# Mutations in a helical minibinder against an OmpA family protein

The surface that the binder covered on its target, an OmpA family protein from Rhodanobacteraceae, was made up mostly of loops, together with part of a strand and part of a helix. It mixed nonpolar patches with acidic and basic side chains.

Target sequence: MKLRWTKNSMLTGLILGLMACASSQTAFSTDFSIDAVFFNDGVPAKGGTLDASLVGSNESLQVLKNDADAIKSLKPPHRVKIVGHTDSKECSGKACEALSLRRAELVFNWMVANGVPTSMLLPPEGHGSHEPVASNDIPKGRARNRYVEFQVVPSTPQL

Starting binder, 63 residues: VLELYRAALQAYRAAAETYRDALENGDLNDPETKDMLFEAQFQINYYGKKIEEYRKLIEAELQ

Backbone model:
């Protein structure tokens, strides 16, 4: 059984845990990955909340907390763009761009509220259903295509 | 960034190994084997994308 949550970042990472953490909780080494989070079908509605929209909200918020820590540890002048995505069935056309943008905006606002300096973030973007990472033809694939990711952007030397 | 690249590469390798092991040792009619193949393929796709992003970032910094 390969639950993303247990792997990821996973948080549980299980893999790196010190043996001393034999209880139900595993001590994870902080991983320097900046992982995606996934959304339930068709959410958020306008005005909806991040908590209600995330798949496995408690686990996903822990992923975001680890993401925030990793972003804050990036050396200047790197910045991070928060990019939202949809699957191809939950919406169509410009509605997908709007939904994906709402997803990215919720994550952006959460990151700021949780200590990521706004100077480290670019404006959030919604890319609709244009960048699938799994098949949109099956429910599992669509679930993986409903995500927000973090793209690290290099500082551009300017004249 | 090098640490992000290394972590993505390790995740990609782990997913590729899982995929290979499921193909070689799994019963392809078993739903659990199919689920492992799906998840491994997704991880390969996702981390392949991240590897390329981080590689470009490293190249830009070497200029």
């Amino acid at each position: 059984m390969k639950l993303r949550w247990t792997k990821n970042s996973m948080l549980t990472g299980l893999i790196l845990g010190l043996m001393a953490c034999a209880s139900s909780q595993t001590a994870f080494s902080t991983d320097f990955s900046i992982d995606a989070v996934f959304f339930n079908d068709g959410v958020p509605a306008k005005g909806g909340t991040l908590d209600a929209s995330l798949v496995g909200s408690n686990e996903s918020l822990q992923v975001l907390k680890n993401d925030a820590d990793a972003i804050k540890s990036l050396k200047p002048p790197h910045r991070v763009k928060i990019v939202g995505h949809t699957d191809s069935k939950e919406c169509s056309g410009k509605a997908c761009e709007a939904l994906s943008l709402r997803r990215a905006e919720l994550v952006f606002n959460w990151m700021v509220a949780n200590g990521v300096p706004t100077s480290m973030l670019l404006p959030p973007e919604g890319h609709g259903s244009h960048e699938p990472v799994a098949s949109n033809d099956i429910p599992k694939g669509r679930a993986r295509n409903r995500y927000v990711e973090f793209q690290v952007v290099p500082s551009t030397p300017q004249l | 960034v090098l640490e992000l690249y290394r972590a993505a590469l390790q995740a990609y390798r782990a997913a590729a190994e899982t995929y290979r092991d499921a193909l070689e040792n799994g019963d392809l009619n078993d739903p659990e084997t199919k689920d492992m193949l799906f998840e491994a393929q997704f991880q390969i796709n996702y981390y392949g994308k991240k590897i390329e992003e981080y590689r470009k970032l490293i190249e830009a910094e070497l200029q």

All structures and binding outcomes here were predicted computationally, and none was measured in an experiment. The binder's second helix supplied most of the starting interface, while the beginning of its first helix rested on target F32, S33 and I34. Each candidate was made from the running best, initially the starting binder, and compared with it.

## F42→I and K50→E

Both mutations lay in the binder's second helix. F42 had rested against target F38, V133 and R144, while K50 had formed a salt bridge with target E149 and a hydrogen bond to the backbone of target F150. Predicted binding was far weaker, and the candidate could not be placed reliably. Losing an aromatic ring and putting an acid beside E149 could each have contributed.

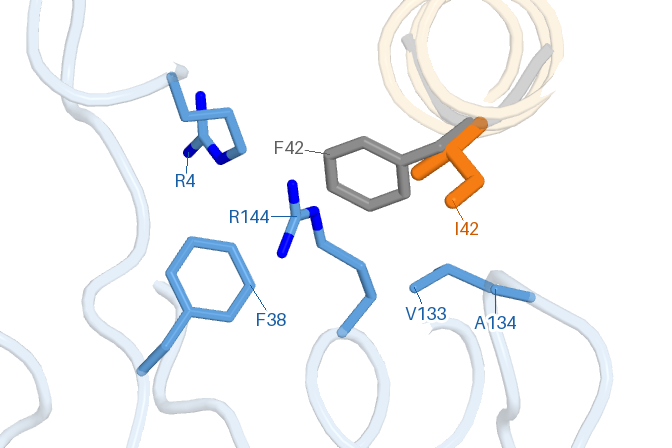
F42→I laid onto the earlier pose near target F38, V133 and R144, with the old side chain gray, the new one orange and target residues blue. Here and below, any dashes link polar atoms that lie close in one sampled model; the text counts only contacts that most of the models share.

## M36→Y and F42→I

The same replacement of binder F42 was paired with a mutation at M36, a second-helix residue with no stable target contact. The pair weakened predicted binding. Y36 lay against target W5 and bonded to its backbone, while I42 touched target A134 and R144 but no longer F38 or V133. The binder shifted, losing the links from its N45 to target V133 and its K49 to target E149. Isoleucine may have filled the ring's space poorly.

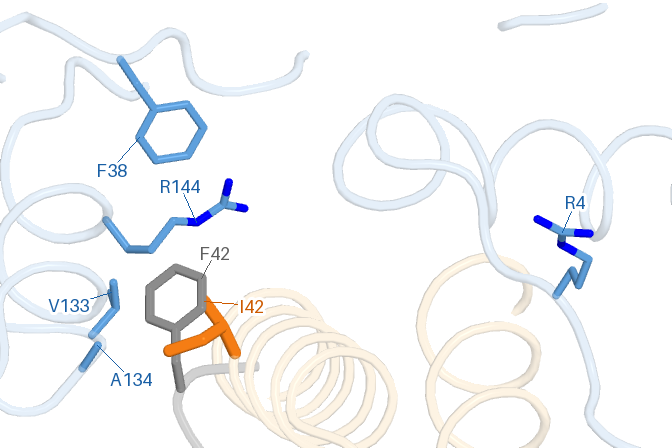
F42→I beside target F38, V133, A134 and R144.

## Y46→E and Y47→L

Of these adjacent tyrosines in the binder's second helix, Y46 had covered target A36 and Y47 had only grazed target D35. Predicted binding was weaker without them. No dependable pose emerged, but glutamate plausibly made a poor partner for the nonpolar A36, with target acids nearby.

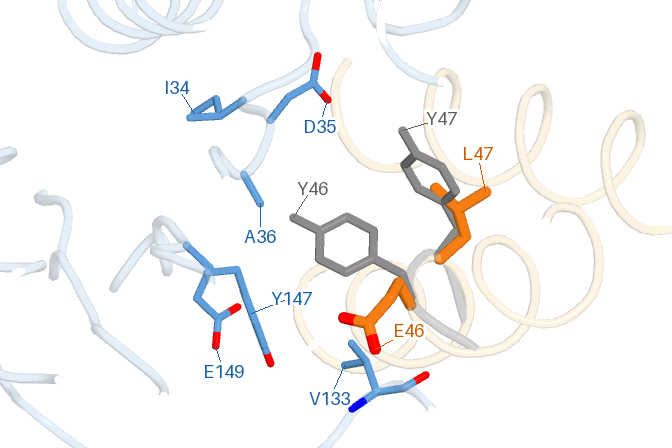
Y46→E and Y47→L laid onto the earlier pose near target D35, A36, Y147 and E149.

## E39→D and E53→R

In the second helix, binder E39 had formed a salt bridge with target R144, and E53 had sat near the like-charged target E149. This candidate had weaker predicted binding. D39 paired with target K140 and R144, and R53 paired with target E149 and touched Q151. However, binder K49 and K50 both lost their salt bridges to E149, and K50 lost its bond to target F150. The new pairings apparently came at the expense of existing ones.

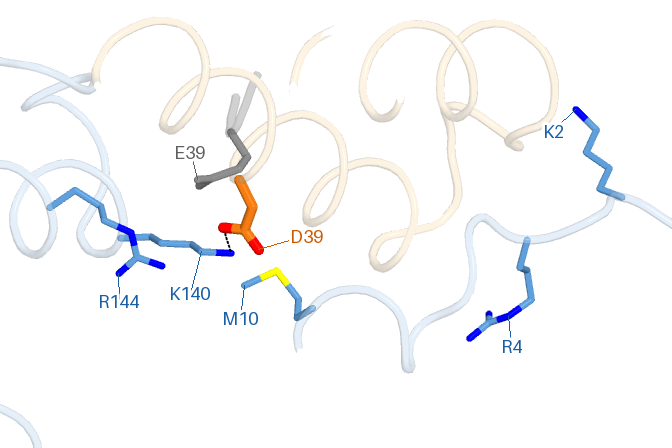
E39→D with target K140 and R144.

## F38→W and E53→F

Binder F38, in the second helix, had lain across target I138, K140, G141 and R144; its mutation was combined with removal of the E53 charge near target E149. Predicted binding came out weaker. W38 kept the same partners and F53 met target Q151 and V152, but the pose moved and binder N45 lost its backbone bond to target V133. The added bulk at either site may have disturbed the seating of the helix.

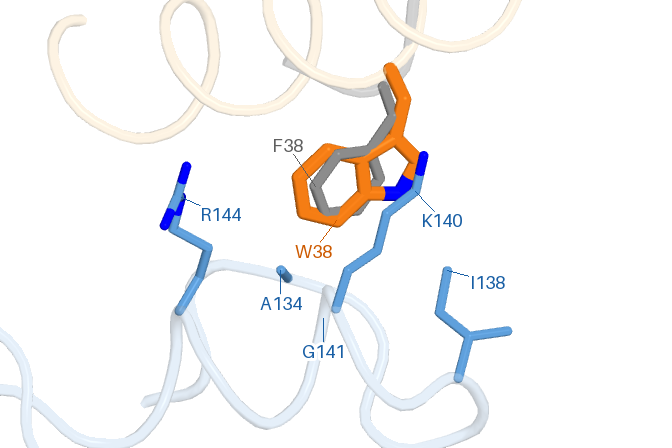
F38→W among target I138, K140, G141 and R144.

## Y47→D and L57→K

Binder Y47 had brushed target D35, whereas L57, late in the second helix, had nestled against target H78, V152, V153 and P154. The result was weaker predicted binding. D47 made no lasting contact, and K57 lost H78 but kept the other partners and bonded to the V152 backbone. Placing a charge against this largely nonpolar patch may have cost more than the bond returned, though D47 could also have been responsible.

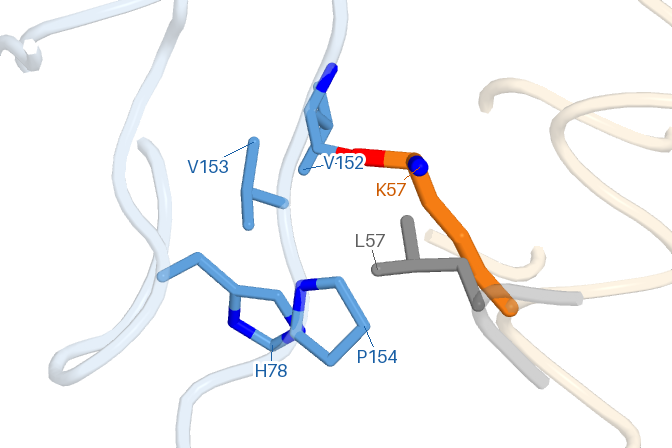
L57→K beside target H78, V152, V153 and P154.

## E39→Y

A single mutation replaced binder E39, the salt-bridge partner of target R144. Predicted binding became stronger, and the candidate became the running best. Y39 itself held no steady contact, but the binder settled differently, bringing its N45 against target V133, A60 against target P154 and E61 against target H78. The benefit may have come from this repositioning, since the tyrosine's own contacts did not explain it.

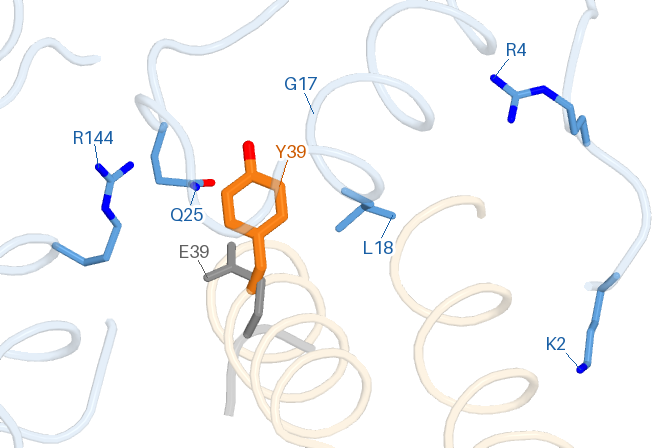
E39→Y with target R144 and surrounding residues, including R4 and L18.

## A11→P and E53→D

Binder A11, in the first helix, had made only glancing contact with target L14, and E53 still lay near target E149. Predicted binding was much weaker, with no trustworthy pose. Proline lacks the backbone hydrogen that a helix needs and may have distorted the fold, while aspartate retained the negative charge on a shorter side chain.

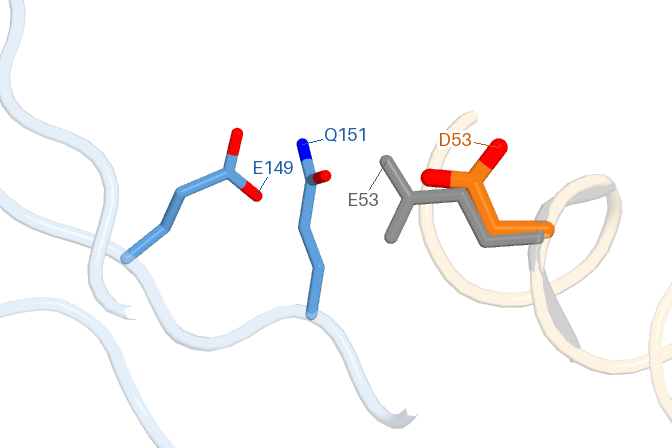
E53→D laid onto the earlier pose near target E149 and Q151.

## N25→Y and F38→E

N25 in the binder's first helix had no regular partner, while binder F38 now covered target A134 as well as I138, K140, G141 and R144. Together the mutations made predicted binding weaker. Y25 scarcely reached target L11. E38 touched K140 and formed a salt bridge with R144 but gave up A134, I138 and G141, suggesting that charge pairing could not replace the ring's broad coverage.

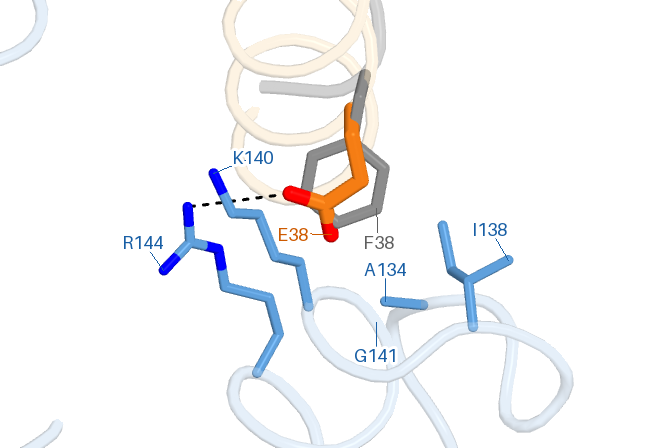
F38→E among target A134, I138, K140, G141 and R144.

## R13→L

Binder R13, in the first helix, had made no persistent contact with the target. Predicted binding was essentially unchanged, and the mutation was not retained. L13 also found no partner, although the pose shifted and binder E61 ceased to press on target H78. The position probably mattered little to recognition.

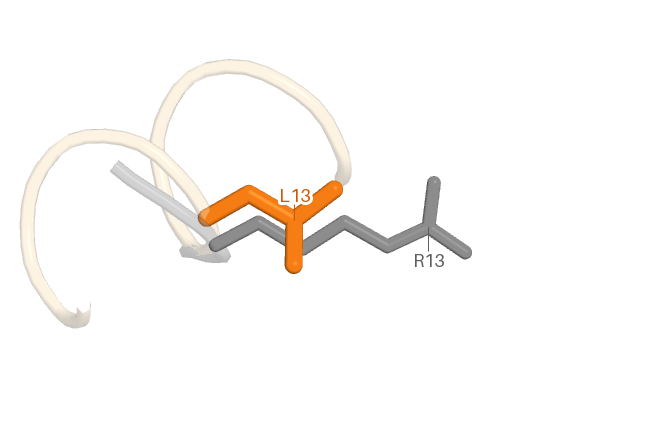
R13→L, with no target residue near enough to be drawn.

## L4→W and E53→K

Binder L4 had held the start of the first helix against target F32, S33 and I34, and the accompanying mutation reversed the charge of E53 near target E149. Far weaker predicted binding followed, and the binder's placement was uncertain. Tryptophan may have been too large for the loop, or K53 may have competed with the binder's neighbouring lysines for E149.

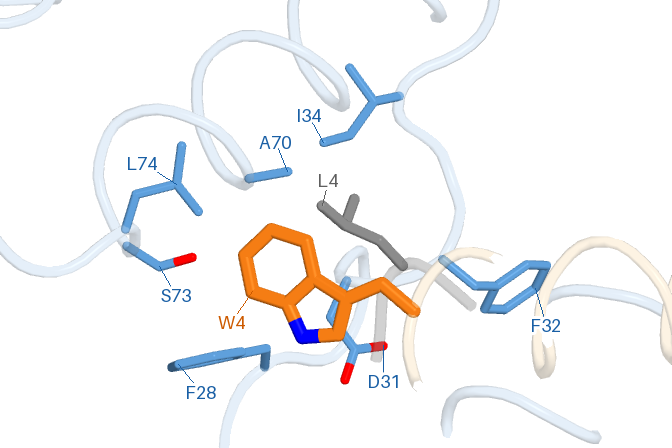
L4→W near target F32, I34 and L74.

## F38→L

Here binder F38, which spanned target A134, I138, K140, G141 and R144, was mutated alone. Predicted binding was far weaker. Leucine retained only I138, and at the distant end of the helix, binder A60 lost target P154 and E61 lost its bond to the backbone of target S155. Hydrophobicity alone was evidently insufficient, and the site appeared to suit the size and flat face of phenylalanine.

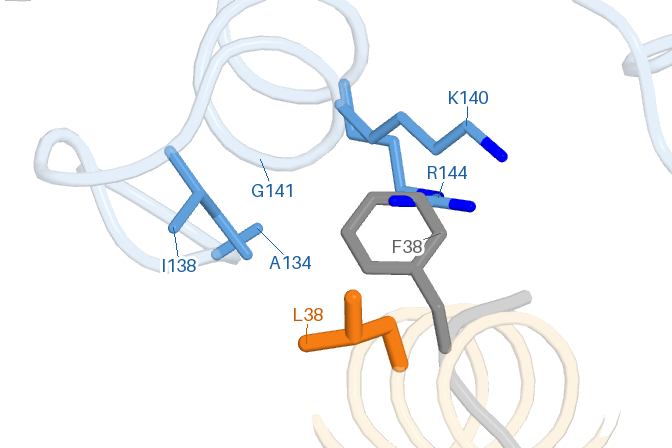
F38→L among target A134, I138, K140, G141 and R144.

## E61→S

Near the binder's C terminus, E61 had leaned on target H78 and formed hydrogen bonds with it and with the side chain and backbone of target S155. Serine gave weaker predicted binding. It kept none of these contacts, probably because it was too short, and binder A60 also came away from target P154.

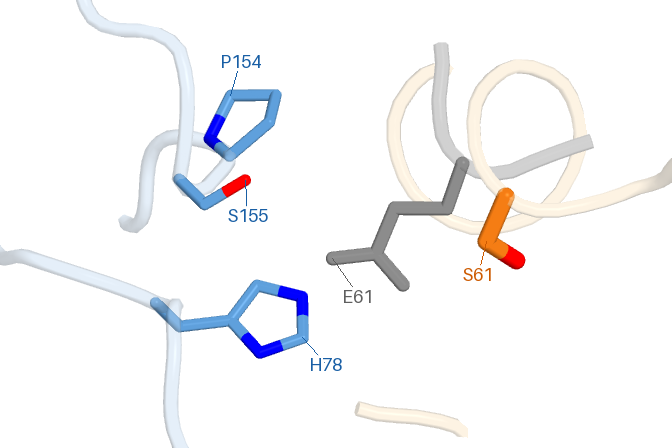
E61→S beside target H78, P154 and S155.

## L4→V and L57→Y

Two binder leucines were replaced: L4, which had touched target F32, S33 and I34, and L57, which had touched target V152, V153 and P154. Predicted binding proved much weaker, and no reliable complex was obtained. Valine may have underfilled the first site or tyrosine crowded the second, but the effects could not be separated.

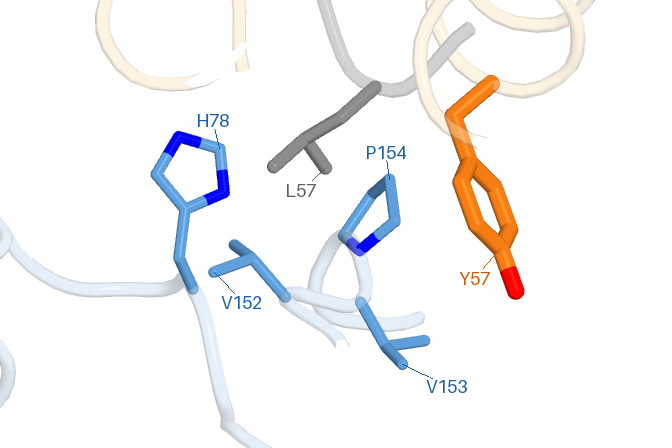
L57→Y near target H78, V152, V153 and P154.

## A7→S and L57→V

Binder A7, in the first helix, had only skimmed target F32, while L57 lay on target V152, V153 and P154. Predicted binding was far stronger, and both mutations joined Y39 in the running best. The S7 hydroxyl bonded to the F32 backbone, V57 kept V153 and P154, and binder E53 came to rest on target Q151. The new hydrogen bond, a better fit of the compact valine, or both could have accounted for the gain.

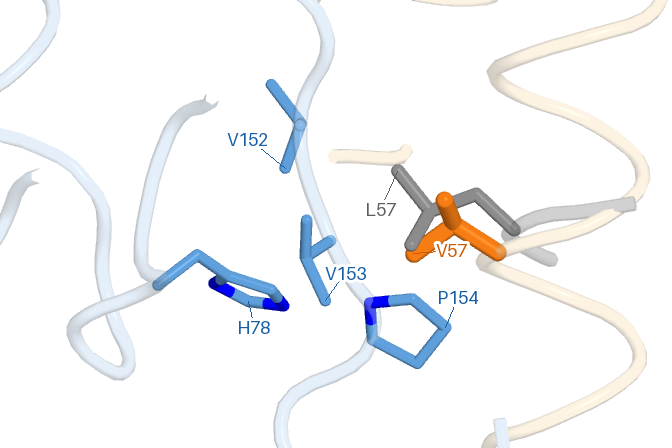
L57→V near target H78, V152, V153 and P154.

## A11→W and K50→R

Binder A11 now had no steady partner, whereas K50 still engaged target E149 and the F150 backbone. This combination left predicted binding far weaker and the pose unresolved. Arginine preserved the charge, but its broader tip may not have fitted where lysine did; alternatively, tryptophan may have obstructed the approach of the first helix.

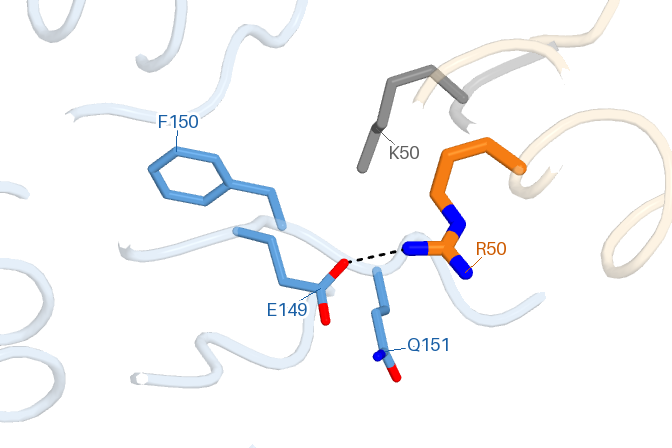
K50→R beside target E149, F150 and Q151.

## A11→R and Y39→E

Neither binder A11 nor Y39 had a stable target contact, and the second mutation restored the original glutamate. Predicted binding was stronger, making this candidate the running best. R11 formed salt bridges with target D31 and D35 and a hydrogen bond with target S33. E39 regained target R144, and binder S7 bonded to target D31. Since glutamate had earlier fared less well than tyrosine at position 39, the match of arginine to the acidic loop was the likelier cause, although it was not tested alone.

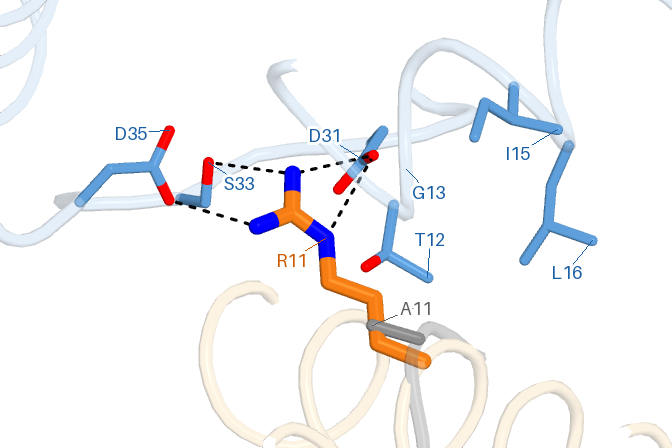
A11→R with target D31, S33 and D35.

## The final design and the preferences of the target

The last candidate was the best overall, with a confidently modelled interface and far stronger predicted binding than the start. It carried A7→S, A11→R and L57→V, position 39 having returned to glutamate.

Final sequence: VLELYRSALQRYRAAAETYRDALENGDLNDPETKDMLFEAQFQINYYGKKIEEYRKVIEAELQ

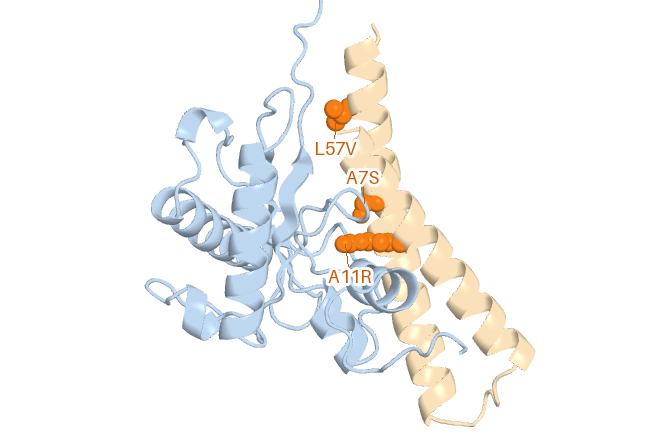
The final complex, with the target pale blue, the binder pale orange and the side chains that differ from the start as orange spheres.

Along the binder's second helix, the predictions favored phenylalanine at 38, against target A134, I138, K140, G141 and R144, and glutamate at 61, reaching target H78 and S155. Single mutations supported both. Paired mutations pointed less directly to aromatic residues at binder 42 and 46, lysine at 50 for target E149 and F150, and a compact nonpolar residue at 57 for target V153 and P154. On the first helix, the favored combination was leucine at 4, serine at 7 and arginine at 11, complementing the target loop from D31 to D35. Binder positions 13 and 39 were more tolerant.

The predictions disfavored leucine at binder 38 and serine at 61, along with candidates carrying proline or tryptophan at 11, an acid at 46 or 50, or large aromatics at 4 or 57. No candidate that replaced binder E53 improved, despite its proximity to target E149, and new salt bridges were favored only where the established packing and lysine contacts survived.